Nanobody replacements against a DUF3006 protein

The target was a DUF3006 domain-containing protein from Oceanobacillus iheyensis, possibly a single domain of it. The site lay mostly on strands bearing both hydrophobic and charged side chains, with a short loop alongside.

Target sequence: MKGIIDRFEKDFAVILVEEQQKEYVLQKSNLPTGCTINSVVQIDERNGQLHVTLDYQQKKQLQDKATALRKALLNKKNPSKLKRKK

Starting nanobody: QVQLVESGGGLVQAGGSLKVSCAASGRTFSSLSMAWFRQAPGKEREFVSGINSSGSTNYADSVKGRFTISRDNTKNTVSLQMDSLKPEDTAVYYCAATERYLVLLSPAELYDYWGQGTQVTVSS

Predicted starting complex, target first:
Amino acid sequence: MKGIIDRFEKDFAVILVEEQQKEYVLQKSNLPTGCTINSVVQIDERNGQLHVTLDYQQKKQLQDKATALRKALLNKKNPSKLKRKK
Amino acid sequence: QVQLVESGGGLVQAGGSLKVSCAASGRTFSSLSMAWFRQAPGKEREFVSGINSSGSTNYADSVKGRFTISRDNTKNTVSLQMDSLKPEDTAVYYCAATERYLVLLSPAELYDYWGQGTQVTVSS
């Protein structure tokens, strides 16, 4: 399952998973070395263990989708920006 | 909004067993990450056990091997079976939930919804 790192909250990472329209929260220490905001990751959960790996090949495409999703989520919270007319 | 109601608390002798349950209402229960916390008099609230929407579980070291968390998506309940109870397990037990997918995380600030608690008293 694929996601993109959206932000860090203290010791936690928040990952956007577009396929599920959901935020995943995990310990920053569970991320592979080199993860930053906008990094694309593969998430695999088995037997209560999470395996997170960097996905270098799809980074750009998924980053563009995550940017669109962030804007859509923000606009739902602030609909006046969407409804404003000249 | 999600509403949580705990039940099943009571008085039990040390070495005994008790089951507490949490009924969830409102949003889709099967998508919640849920947990049990407890607070003894004069102590801070502490994590007991959690279960996420995939059914993965975790336990505080102090209860591991004695307590079992489970969820029933048909009844919209999470239960905590407590065996080999000790006086140190005496506390108010709180059910907690969030709509975010938690990878077996225990900090209380990650949970958005809380029940009012059920008292468990273990006599020596």
């Amino acid at each position: 399952m694929k996601g993109i790192i959206d932000r860090f909250e203290k010791d936690f990472a928040v990952i956007l998973v577009e396929e599920q329209q959901k935020e995943y929260v995990l310990q920053k220490s569970n991320l592979p070395t080199g993860c930053t905001i906008n990094s694309v990751v593969q998430i695999d959960e088995r037997n209560g263990q999470l395996h997170v790996t960097l996905d270098y090949q799809q980074k750009k495409q998924l980053q563009d989708k995550a940017t669109a999703l962030r804007k859509a989520l923000l606009n739902k919270k602030n609909p006046s920006k969407l409804k404003r007319k000249k | 909004q999600v509403q949580l109601v705990e039940s099943g608390g009571g008085l039990v002798q040390a070495g005994g067993s008790l089951k507490v349950s949490c009924a969830a209402s409102g949003r889709t229960f099967s998508s919640l990450s849920m947990a049990w916390f407890r607070q003894a008099p004069g102590k801070e609230r502490e994590f007991v056990s959690g279960i996420n929407s995939s059914g993965s579980t975790n336990y505080a070291d102090s209860v591991k091997g004695r307590f079992t968390i489970s969820r029933d998506n048909t009844k919209n309940t999470v239960s905590l079976q407590m065996d080999s109870l000790k006086p140190e397990d005496t506390a108010v037990y709180y059910c907690a939930a969030t709509e975010r997918y938690l990878v077996l995380l225990s900090p209380a600030e990650l949970y958005d919804y809380w029940g009012q608690g059920t008292q468990v008293t273990v006599s020596s």

All complexes were modeled, so structures and binding outcomes alike were predictions rather than measurements. Numbering is sequential along each chain, not by an antibody scheme, and residues belong to the binder unless labeled as the target's.

CDR3 made most of the starting interface. Y101 and V103 formed backbone hydrogen bonds with a target strand, R100 paired with target E9, and L105, P107 and L110 gathered around target F12.

Trial 1 combined N52I and S56N in CDR2 with V103I and L105Y in CDR3. N52 had no steady contact, S56 grazed target G48, V103 touched target V25, L26 and L50, and L105 met target F12, V25 and L26. The variant scored far below the starting design. It had no reliable pose, leaving the cause unresolved.

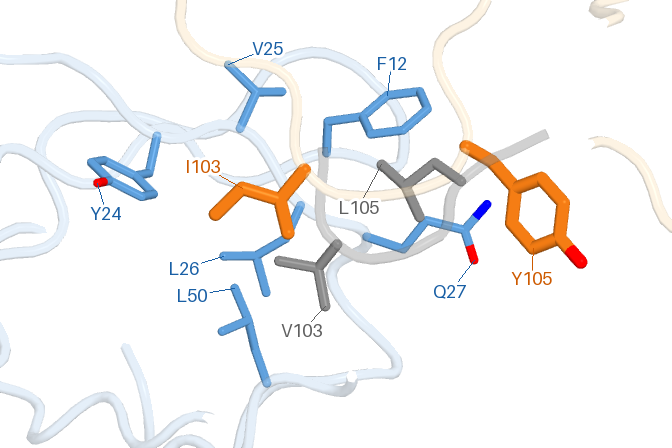
V103I and L105Y near target F12, V25, L26 and L50, with old side chains gray, new ones orange and target residues blue. Throughout, dashed lines are the polar contacts of just the one model drawn; the text goes by what most predictions agree on, which may be fewer bonds.

Trial 2 made S31G in CDR1, plus S54G, S56R and P107F. S31 and S54 had hydrogen-bonded to target K22 and E45 respectively, S56 bordered target G48, and P107 lay against target F12. Predicted binding was about unchanged, and the starting design remained the incumbent. G31 kept the backbone bond, G54 lost contact, and R56 and F107 rested on target G48 and F12 respectively. Gains and losses may have canceled.

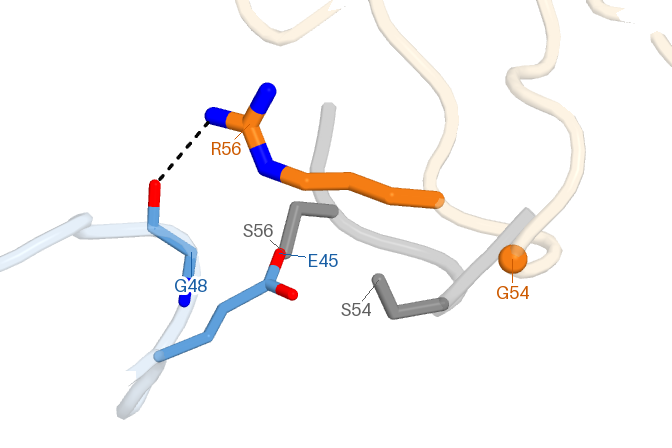
S56R and S54G beside target E45 and G48.

Trial 3 tested N52T alone, at a CDR2 position without steady target contact. The replacement was predicted to boost binding, and this design became the incumbent. T52 made no steady contact either, so the contacts did not explain the gain.

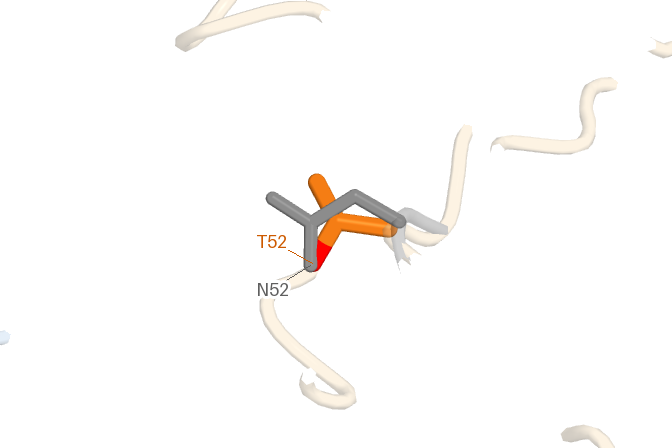
N52T, with the old binder overlaid on the new pose and no target residue close enough to draw.

Trial 4 introduced Y101V, L102I, L104I and L105V. Y101 had leaned on target K22 and Y24 and hydrogen-bonded to target E45. L102 touched target V25, L104 target G48, and L105 target F12 and V25 through Q27. The result was a far poorer predicted binder. The pose shifted: V101 kept its backbone bonds but could not bond to target E45, V105 only brushed target Q27, and V103 lost its backbone bond. Four beta-branched side chains, bulky near the backbone, may have fitted this strand poorly.

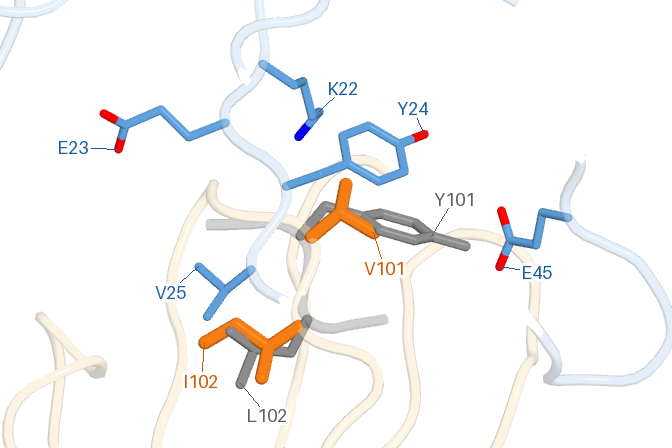
Y101V and L102I with target K22 through V25 and E45.

Trial 5 brought together T52N, R100L, L110Y and D112A. T52 and D112 lacked steady contacts. R100 formed a salt bridge with target E9 and lay against target E23 and V25, while L110 covered target F12 and V25. The set was expected to hurt binding severely. No dependable pose emerged; losing the salt bridge was one plausible contributor.

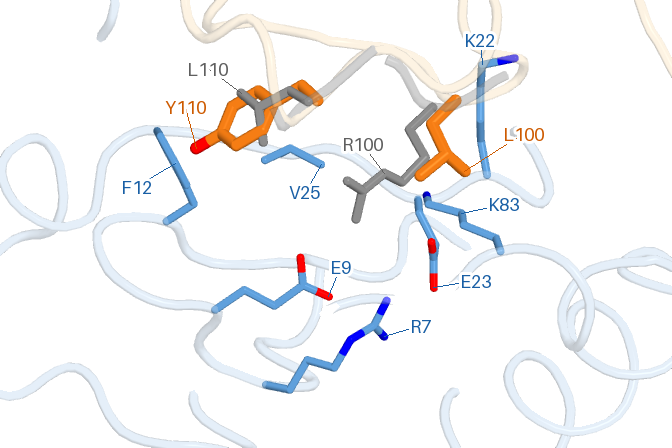
R100L and L110Y overlaid on the earlier pose, near target R7, E9, F12 and V25.

Trial 6 paired Y101S with L102F, where the tyrosine had contacted target K22 through V25 and E45, and the leucine target V25. This variant scored far below the incumbent and could not be placed with confidence. Serine lacks tyrosine's ring and reach, which probably mattered, although the phenylalanine could also have interfered.

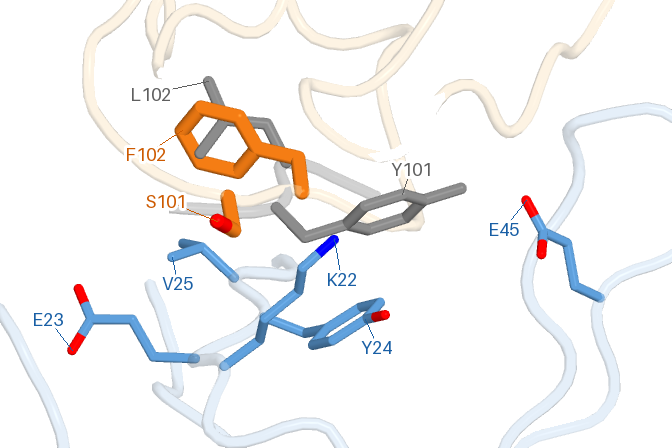
Y101S and L102F beside target K22, Y24, V25 and E45.

Trial 7 comprised R100L, L102R, L104D and L110Y. The old residues had touched, among others, target E9, V25, G48 and F12, in that order. The replacements were predicted to diminish binding greatly. With no trustworthy pose, it could only be inferred that removing a paired charge and placing another beside hydrophobic target V25 might be costly.

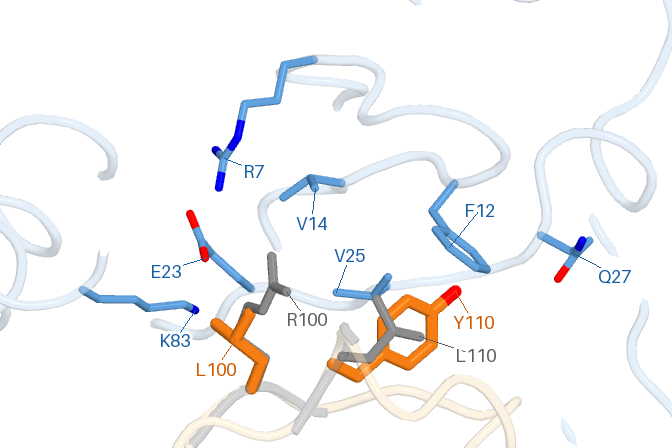
R100L and L110Y overlaid on the earlier pose, with target R7, F12, E23 and V25.

Trial 8 made the single replacement L110M, where leucine had rested on target F12 and V25. It gave a poorer predicted binder. Methionine touched the same residues, so lost contacts were not the explanation; its more flexible chain may have fitted less snugly.

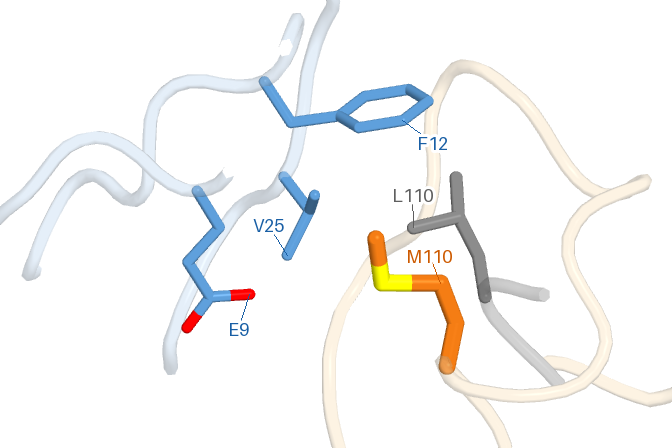
L110M near target E9, F12 and V25.

Trial 9 joined S31T to L110E. S31 had a backbone hydrogen bond with target K22, and L110 sat on the target's F12 and V25 patch. The pair was expected to hurt binding badly, and its placement was uncertain. A carboxylate on that hydrophobic patch seemed the likelier cause, though neither replacement was tested alone.

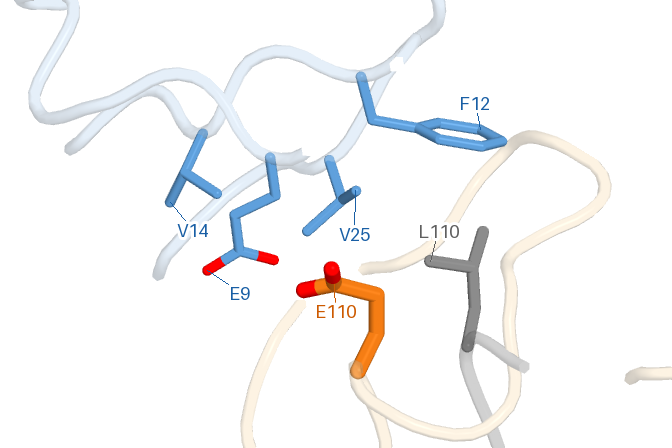
L110E with target E9, F12, V14 and V25.

Trial 10 applied S53R, S56I, L102W and L104R. S53 and S56 had only skimmed target K22 and E45 respectively, while L102 met target V25 and L104 target G48. The design scored far below the incumbent, without a credible pose. All four side chains grew, so crowding was possible.

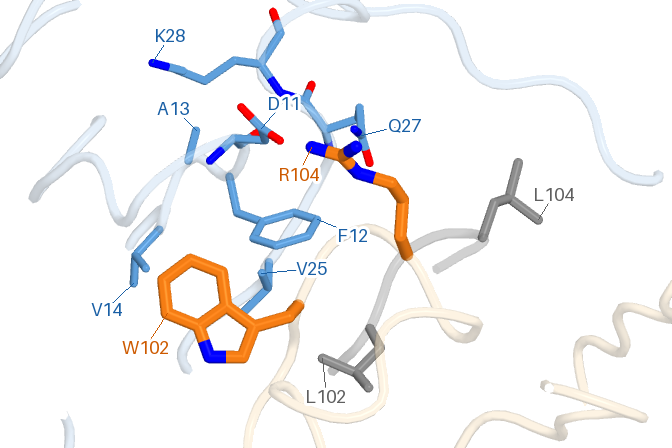
L102W and L104R overlaid on the earlier pose, near target F12, V25 and Q27.

Trial 11 combined Y101F and L110I. The Y101 hydroxyl had bonded to target E45, and L110 touched target F12 and V25. These conservative replacements were predicted to diminish binding sharply. No pose was reliable, but the missing hydroxyl, the altered branching at position 110, or both could have been responsible.

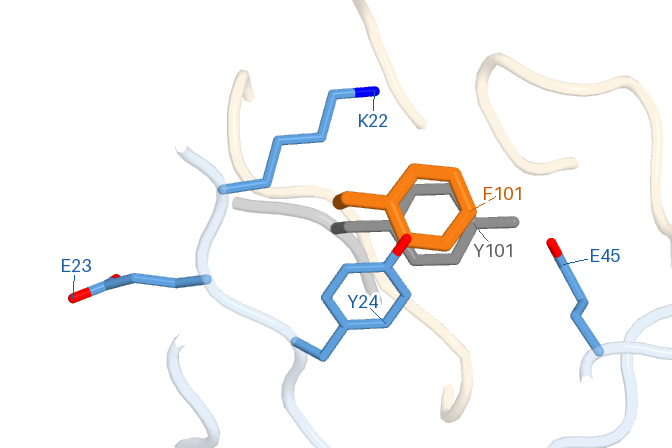
Y101F among target K22, E23, Y24 and E45.

Trial 12 tested L105W, replacing a leucine that lay across target F12, V25, L26 and Q27. The variant was a much poorer predicted binder. Tryptophan made no steady target contact, suggesting that its large ring did not fit where leucine had.

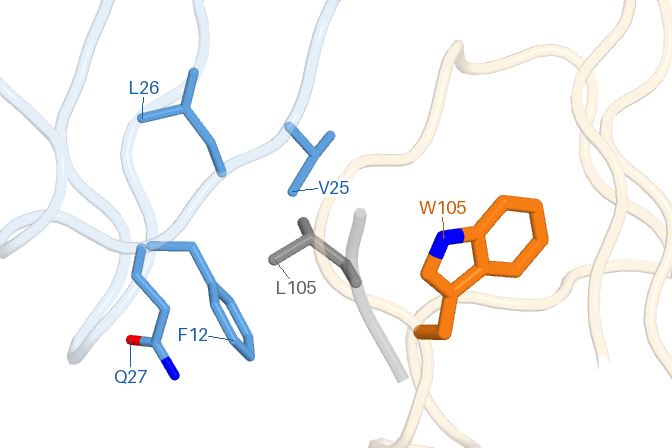
L105W with target F12, V25, L26 and Q27.

Trial 13 paired L104R with P107A; the leucine had touched target G48 and the proline target F12. Together they were expected to help binding, and both entered the incumbent. R104 reached target G48 and Q49, while A107 stayed on target F12. S56 gained a hydrogen bond to target E45, although V103 lost its backbone bond to target V25. Arginine's reach or a backbone freed from proline may have let the loop settle better.

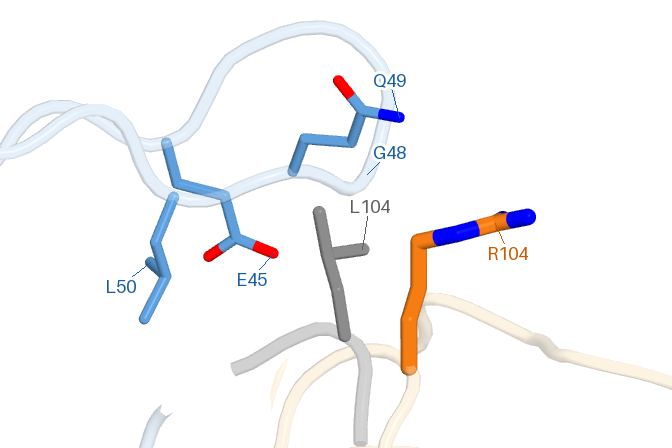
L104R near target E45, G48, Q49 and L50.

Trial 14 made T52N, S56L, N58E and E99R. T52 and N58 had no steady contacts, S56 bonded to target E45, and E99 had a backbone bond with target K22. The variant scored above the incumbent and replaced it. L56 lay against target G48 and Q49, the restored N52 bonded to the backbone of target G48, and Y101 switched its bond from target E45 to that same backbone. R99 kept its predecessor's bond, E58 remained without steady contact, and R100 added a salt bridge to target E23. Closer engagement of the target loop plausibly helped, but no replacement could be credited separately.

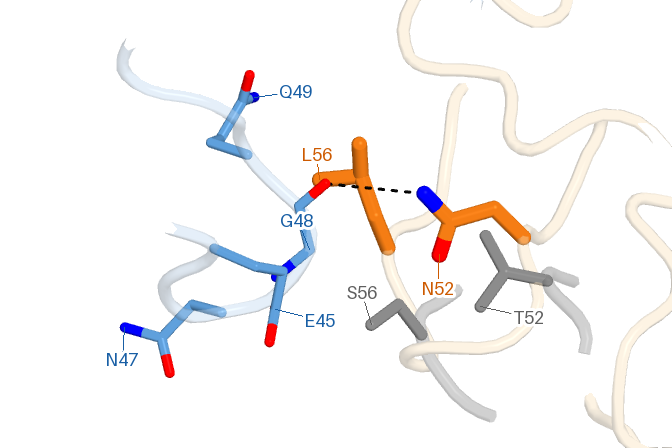
S56L and T52N beside target E45, N47, G48 and Q49.

Trial 15 combined R100M with L102Y. R100 had formed salt bridges with target E9 and E23, and both old residues touched target V25. The pair was predicted to diminish binding heavily and yielded no dependable pose. Methionine's inability to form salt bridges was a likely factor, perhaps compounded by tyrosine's bulk.

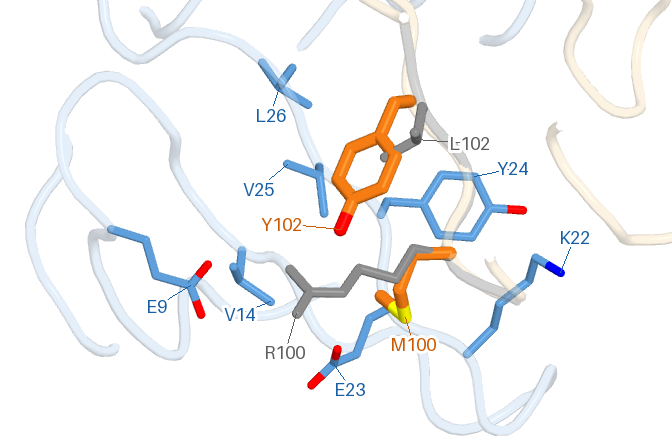
R100M and L102Y overlaid on the earlier pose, with target E9, E23 and V25.

Trial 16 tested L102A, at the leucine resting on target V25. It scored below the incumbent. Alanine scarcely reached that valine, suggesting a loss of useful hydrophobic packing. The bond from N52 to target G48 and the salt bridge from R100 to target E23 also disappeared.

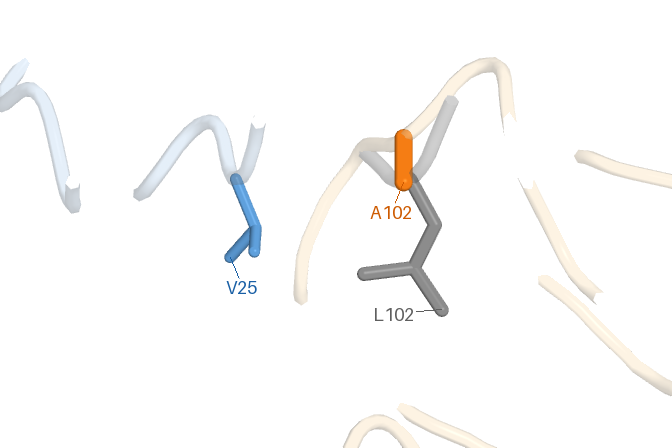
L102A beside target V25.

The best design was that of trial 14, a far better predicted binder than the start, with a confidently modeled interface. It carried S56L, N58E, E99R, L104R and P107A, position 52 having returned to asparagine.

Final nanobody: QVQLVESGGGLVQAGGSLKVSCAASGRTFSSLSMAWFRQAPGKEREFVSGINSSGLTEYADSVKGRFTISRDNTKNTVSLQMDSLKPEDTAVYYCAATRRYLVRLSAAELYDYWGQGTQVTVSS

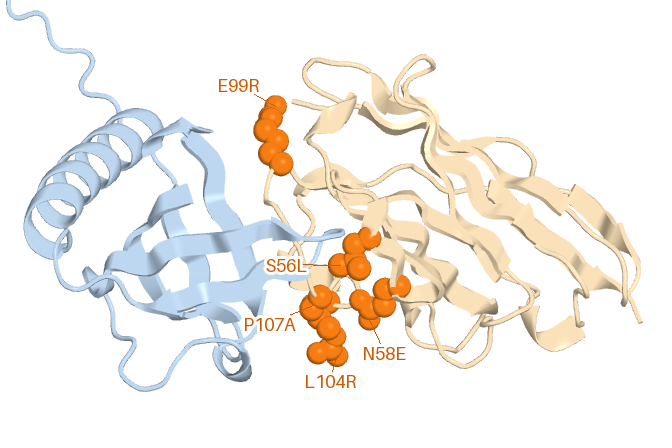
The whole final complex, with the target pale blue, the binder pale orange and side chains that differ from the start as orange spheres.

Overall, the predictions favored a CDR3 lying along the target strand from E23 to V25. Tyrosine at 101 supplied backbone pairing, a ring against target Y24 and L50, and a hydrogen-bonding hydroxyl. Arginine at 100 met acidic target E9 and E23, despite nearby target R7. Every variant that changed either position fared far worse, though always with other replacements present. Single replacements gave firmer support for leucine at 102 on target V25, at 110 on target F12 and V25, and at 105, although that position was no longer among the final contacts.

Around this core, the predictions favored N52 and L56 against the target's G48 region, and R104 and A107, both of which ended on target F12, each supported only in combination. They argued against trimming 102 to alanine, or placing tryptophan at 105 or methionine at 110. Less directly, they disfavored aromatic residues at 102, removal of the charge at 100, and new charges at 102 or 110, where the binder faced hydrophobic target surface.